The target is a 2Fe-2S ferredoxin from Reichenbachiellaceae.

Target sequence: MPLVTVKNLHSKTIHCKSKTEKLLSILLEEVDWMHACGGKGRCTTCTAEIVSGEASLGEITEAEKRFINLGKLKSGARLACQAVVTGDVTVQVPESYKLPHQDYSK

Starting binder sequence: GLEHVREEIKEFTREEKRNILRQILRFEKPSGKKLTMKDYKEPMKIILAYLLENLILNGEEDIIEEVLSMIDKDFRKDIRKFIKEVKKYINQ

This is the structural model for those sequences.
Amino acid sequence: MPLVTVKNLHSKTIHCKSKTEKLLSILLEEVDWMHACGGKGRCTTCTAEIVSGEASLGEITEAEKRFINLGKLKSGARLACQAVVTGDVTVQVPESYKLPHQDYSK
Amino acid sequence: GLEHVREEIKEFTREEKRNILRQILRFEKPSGKKLTMKDYKEPMKIILAYLLENLILNGEEDIIEEVLSMIDKDFRKDIRKFIKEVKKYINQ
């Protein structure tokens, strides 16, 4: 089963239940993650920076393409609510979306 | 920039705005210590200010009061002080 690692949360590792889950669903099992639009691909607050394992994420969705075209989703990042986790991946929380109650690391 | 987040907020429903305000304000530190505005880094303060601005200008302060009622009394005082600063900005 895939492992999701959050580098800047002290390399916390989360085990996926299947190879078909969205990154946001996996993250929310064990950490807090912004998702203002409720995971509907209508905002960028669930952005995850991909440190490694980008090939283990499903194809970029139409919602993500829209934000890429607007210059609001950068290369090397995915919307956590859109990215399907099919293998091991390491992500991190973007600096702008760090939450005040979580103790982040390098 | 965070200007794109300000524009994203304009497109949110009332429920989405309630959700993000709760996400920003409701958490407790793992240590059990209460949150204060000092715990917020500059990017998150800017996002909070944009959200509060939108809620105030759209006559949706009932959402602000609802969320404030769910948080610690001392942190609520911090947030009300921050809201006053946002209102001053709006009135300039």

All structures here are predicted, and every change in binding is a computational model's assessment of them rather than a measurement.

The first mutant has methionine in place of the binder's Ile20, and it scores far above the starting design. Both side chains reach from helix 2 to the target's Met34 and Ala36. Since the partners stay the same, the gain probably reflects fit: flexible, unbranched methionine may settle against this nonpolar patch better than β-branched isoleucine. This mutant becomes the reference, the best design so far and the one on which new mutations are made.

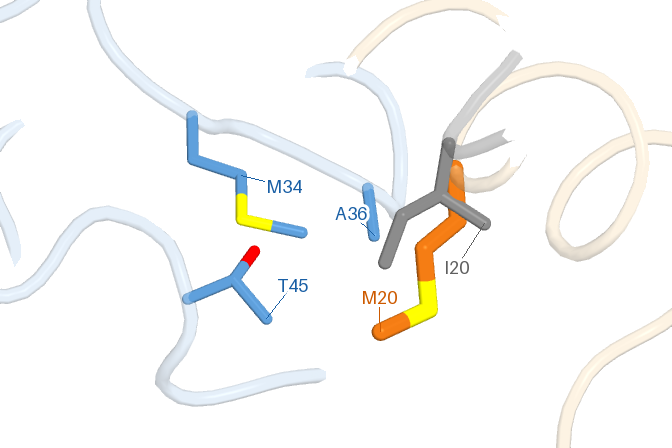
Methionine (orange, new) in place of Ile20 (gray, old), with target Met34, Ala36 and Thr45 (blue). In every panel, a dashed line is a polar contact in that particular model; the text counts only contacts that most of the models share.

With arginine in place of Lys29 and phenylalanine in place of Tyr40, both in a binder loop, predicted binding is improved. Lys29 lies against target His101, whereas arginine hydrogen-bonds to the target backbone at Leu28, Glu29 and Glu30, runs along Glu30, Val31 and Asp32, and bonds to Asp32 through its own backbone. Either ring at position 40 rests on target Pro100, which gains a contact with binder Phe27 and loses one with Leu35. Arginine's hydrogen bonds or the less polar ring could account for the gain, but this mutant cannot separate them. Both mutations enter the reference.

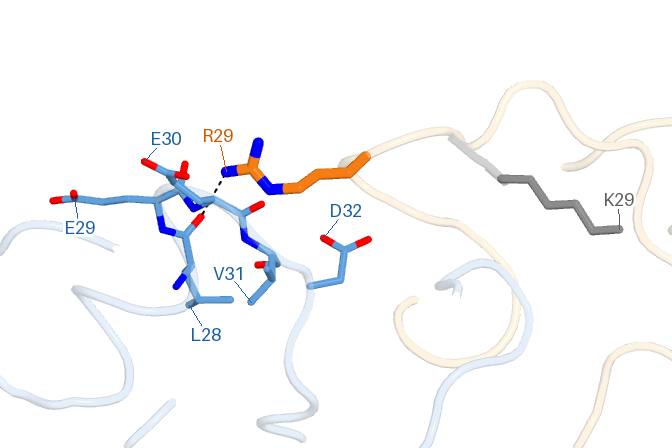
Arginine in place of Lys29, with target Leu28 through Asp32 and the earlier binder superimposed on the new pose.

Glutamine in place of Glu7, in the binder's first helix, leaves predicted binding unchanged. The glutamate only grazes target Lys72 and the glutamine finds no lasting partner, so the charge here seems to matter little. A contact between binder Lys41 and target Lys98 also disappears without evident cost. The reference stands.

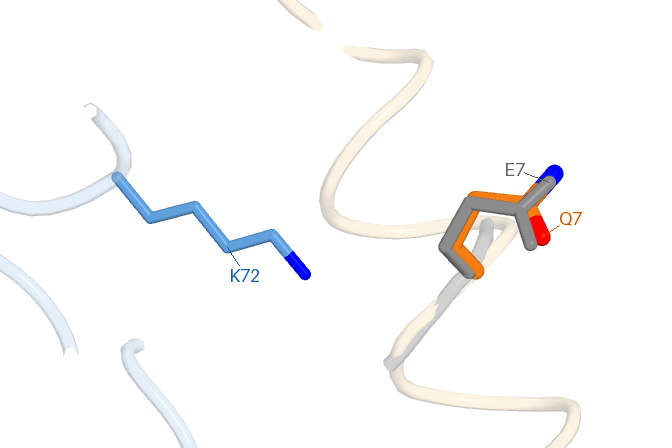
Glutamine in place of Glu7, with target Lys72.

A mutant with glycine in place of Gln23 and tyrosine in place of Leu35 is expected to be a much weaker binder. From helix 2, Gln23 lies against target His35 and hydrogen-bonds to its side chain and to the backbone of His35 and Ala36. Glycine keeps none of these contacts and may also destabilize the helix. In the loop, tyrosine meets target His101 as leucine does, while binder Arg29 loses its bonds to the target's Leu28 and Glu29. Removal of the glutamine is the likelier cause, though it is not tested alone. Neither mutation is kept.

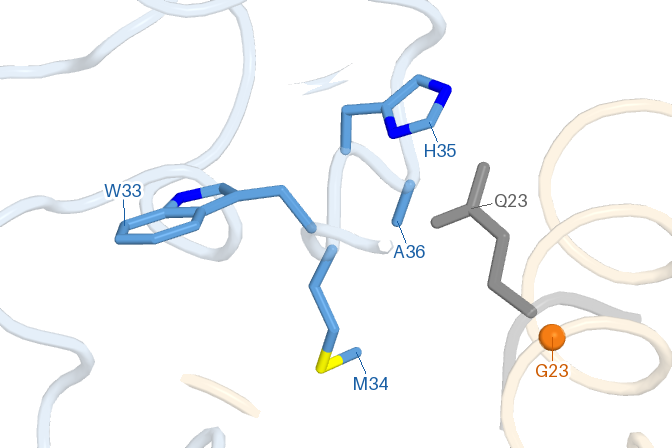
Glycine in place of Gln23, with target Trp33, Met34, His35 and Ala36.

Glutamine in place of the binder's Met44 is expected to reduce affinity sharply. The methionine extends from helix 3 to target Met34 and Tyr97, and glutamine leaves both for Lys98. The two side chains are similar in size, which suggests that a polar amide is poorly suited to this hydrophobic surface. New contacts from binder Glu16 and Asn19 to target Ala36 do not compensate, and Met44 is retained.

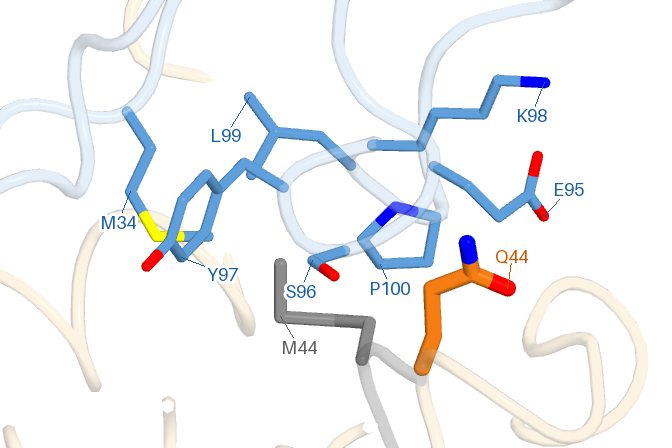
Glutamine in place of Met44, with target Met34 and Glu95 through Pro100.

Glycine in place of Phe27, in the binder loop after helix 2, scores above the reference. The phenyl ring lies against target Pro100 and His101, whereas glycine only brushes Asp32 and His101, so the contacts do not explain the gain. One possibility is that a small, flexible residue relieves strain in the loop. The mutation is carried forward.

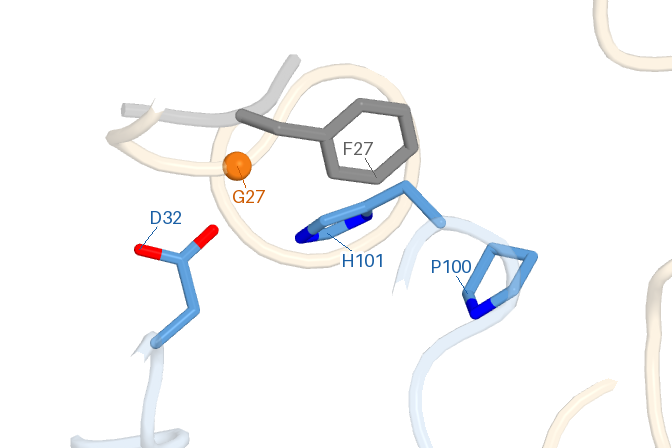
Glycine in place of Phe27, with target Asp32, Pro100 and His101.

When the binder takes tyrosine in place of Phe40 and asparagine in place of Pro43, predicted binding is reduced. The ring stays on target Pro100, although binder Asp39 loses touch with that residue. In helix 3, asparagine keeps proline's contact with target Ser96 and adds a hydrogen bond to it. The restored hydroxyl or the loss of proline's rigidity may outweigh that bond, but the contacts offer no clear answer. The reference keeps Phe40 and Pro43.

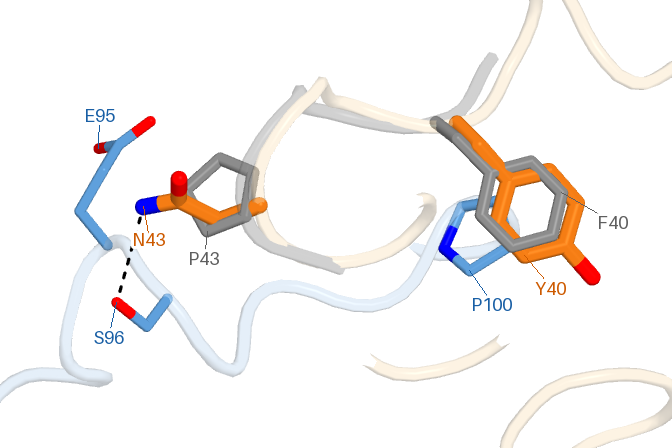
Asparagine in place of Pro43 and tyrosine in place of Phe40, with target Glu95, Ser96 and Pro100.

Isoleucine in place of the binder's Val5 scores about level with the reference. Valine, in helix 1, sits against target Tyr97, while isoleucine makes only glancing contact with Thr44, Thr45 and Tyr97. The extra carbon appears to add no useful packing, and valine stays.

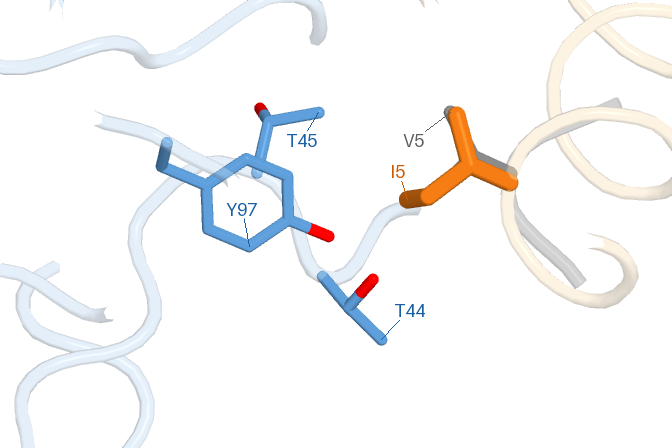
Isoleucine in place of Val5, with target Thr44, Thr45 and Tyr97.

Serine in place of Asp39 is expected to have little effect on affinity. Either residue in this binder loop touches target Pro100, a contact that should need no charge. Binder Arg29 loses its backbone hydrogen bond to target Asp32 with no apparent penalty. The mutation is not adopted.

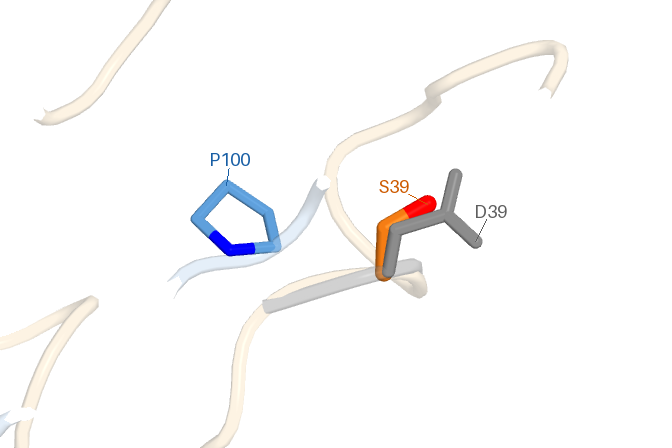
Serine in place of Asp39, with target Pro100.

With lysine in place of Ser31, in the same binder loop, predicted binding is essentially unchanged. Serine makes only a faint contact with target His101, and lysine has no consistent partner, so its charge probably goes unused. The reference remains as it is.

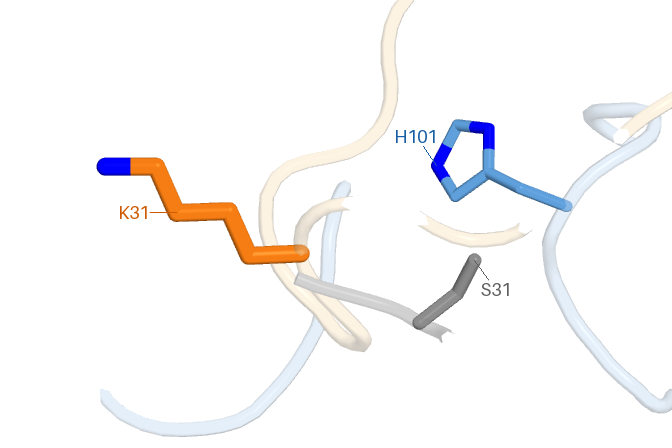
Lysine in place of Ser31, with target His101.

A binder carrying aspartate in place of Glu3 and phenylalanine in place of His4 is expected to bind about as well as the reference. Neither acid at position 3 engages the target steadily, and phenylalanine lies against target Lys72 just as histidine does. This end of helix 1 seems to accept either ring, and neither mutation is carried forward.

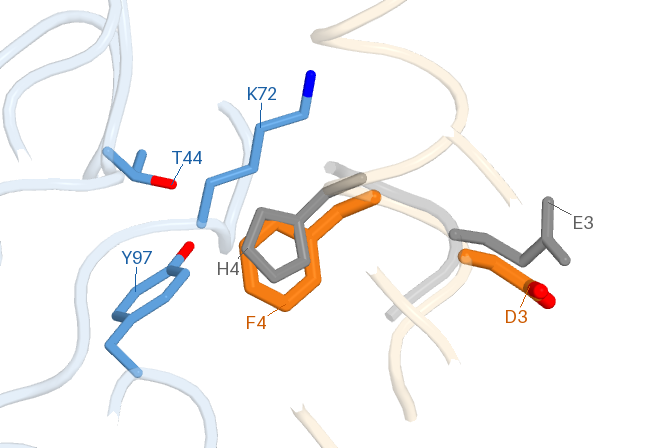
Phenylalanine in place of His4 and aspartate in place of Glu3, with target Thr44, Lys72 and Tyr97.

Asparagine in place of Glu28 and lysine in place of Arg29 together make no appreciable difference to predicted binding. The binder loop gives up its hydrogen bonds and packing along target Leu28 through Asp32. Lysine instead rests on target His101, which asparagine only skims. Meanwhile binder Asn19 gains hydrogen bonds to the target backbone at His35 and Ala36. These may offset the loss, or the arginine network may be worth less than its extent suggests. Glu28 and Arg29 remain in the reference.

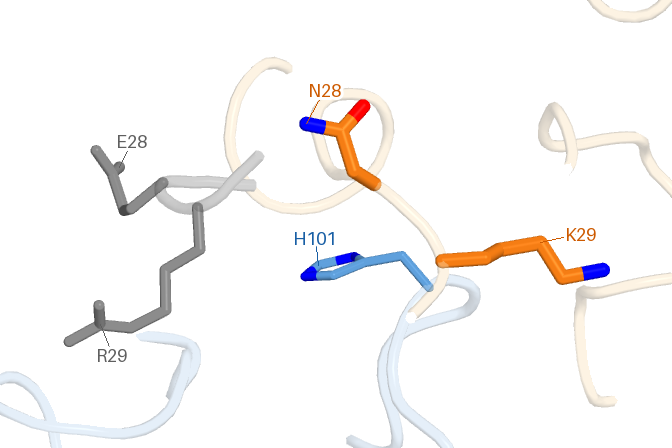
Lysine in place of Arg29 and asparagine in place of Glu28, with target His101 and the earlier binder superimposed on the new pose.

The mutant with aspartate in place of both Glu8 and Phe12 scores far below the reference. In helix 1, Glu8 contacts target Cys43 and Thr44 and hydrogen-bonds to the side chain and backbone of Thr44, whereas the shorter aspartate reaches only Cys43. In the following loop, Phe12 covers target Ala36 and Cys43, and its replacement trades that packing for a salt bridge to Arg42. Another salt bridge forms between binder Glu16 and target Lys40. Ion pairs apparently cannot repay the lost packing, although the two mutations' shares are unknown. Both are discarded.

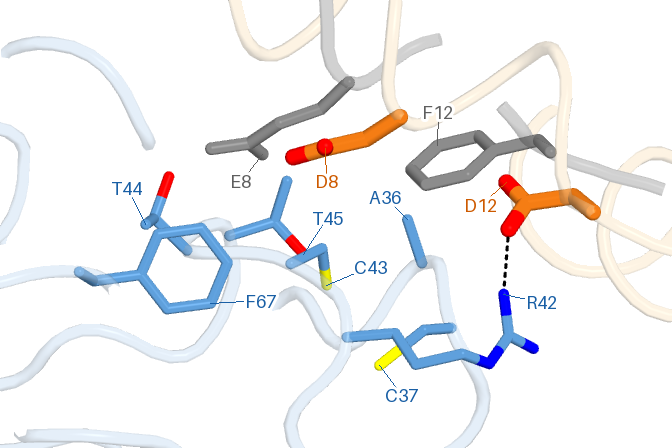
Aspartate in place of both Glu8 and Phe12, with target residues including Ala36, Arg42, Cys43 and Thr44.

Methionine in place of the binder's Glu8 leaves predicted affinity about where it is. It preserves the packing against target Cys43 and Thr44 without the hydrogen bonds. Reach may therefore matter more here than polarity, a reading consistent with the shorter aspartate's loss of Thr44. The reference retains glutamate.

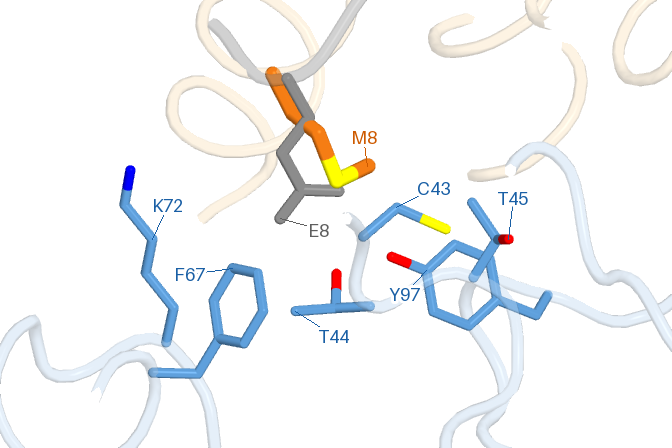
Methionine in place of Glu8, with target residues including Cys43, Thr44 and Thr45.

With serine in place of the binder's Phe40, predicted binding is greatly reduced. Serine scarcely reaches target Pro100, on which the ring rests. Binder Asp39 also loses Pro100, and Arg29 loses its hold on target Asp32. Aromatic rings stack well against proline, and this pairing may help position the whole binder loop. Phenylalanine is kept.

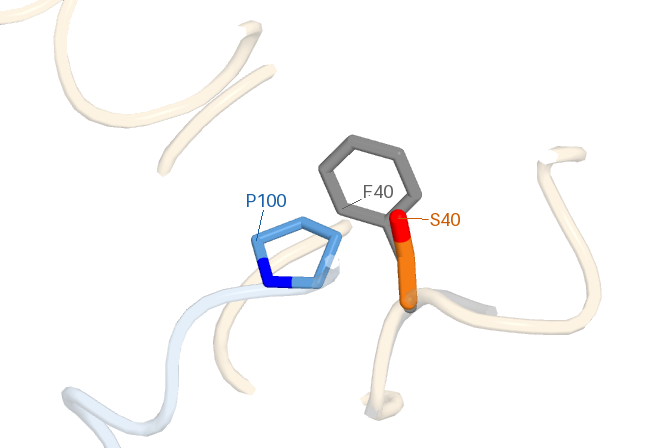
Serine in place of Phe40, with target Pro100.

Asparagine in place of the binder's Asp39 scores on a par with the reference. The loop's contact with target Pro100 persists, as it does with serine, again suggesting that the charge is dispensable. Binder Arg29 gains a hydrogen bond to the backbone of target Val31 and a salt bridge to Asp32, with no discernible benefit. The mutation is not retained.

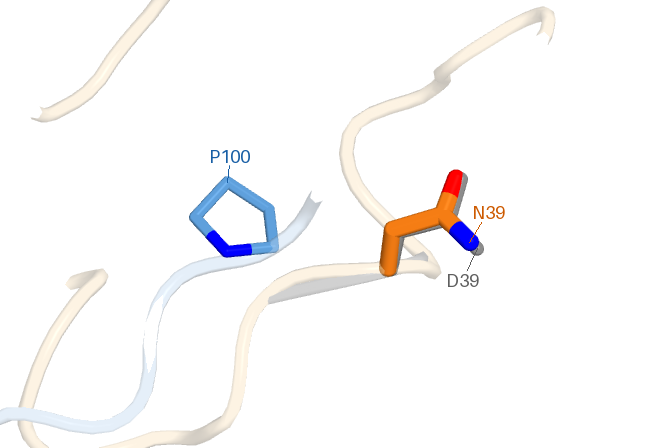
Asparagine in place of Asp39, with target Pro100.

The best design overall has methionine in place of Ile20, glycine in place of Phe27, arginine in place of Lys29 and phenylalanine in place of Tyr40. It is expected to be a much stronger binder than the starting design, and its interface is predicted with confidence.

Final binder sequence: GLEHVREEIKEFTREEKRNMLRQILRGERPSGKKLTMKDFKEPMKIILAYLLENLILNGEEDIIEEVLSMIDKDFRKDIRKFIKEVKKYINQ

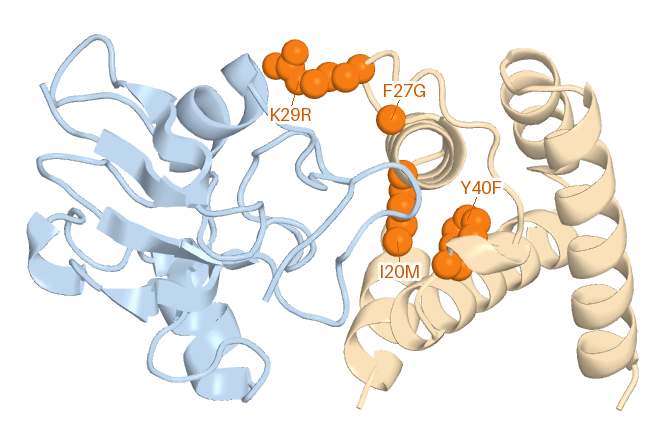
The final complex, with the target in pale blue, the binder in pale orange and the side chains that differ from the start as orange spheres.

Against this target, the predictions chiefly favor well-fitted nonpolar side chains: methionine at binder position 20 against target Met34 and Ala36, methionine at 44 against Met34 and Tyr97, and an aromatic ring at 40, possibly phenylalanine more than tyrosine, against Pro100. They also prefer glycine to phenylalanine at binder position 27. On the evidence of paired mutations only, they favor keeping binder Phe12 over target Ala36 and Cys43, binder Gln23 hydrogen-bonded to target His35, and perhaps binder Pro43. Binder position 8 accepts either glutamate or methionine, both long enough to reach target Thr44. The substitutions tried at binder positions 3, 4, 5, 7, 31 and 39 are tolerated, as is the joint change at 28 and 29. The predictions disfavor small or polar replacements for the hydrophobic residues at 40, 44 and probably 12, and added hydrogen bonds or salt bridges are no assurance of better predicted binding.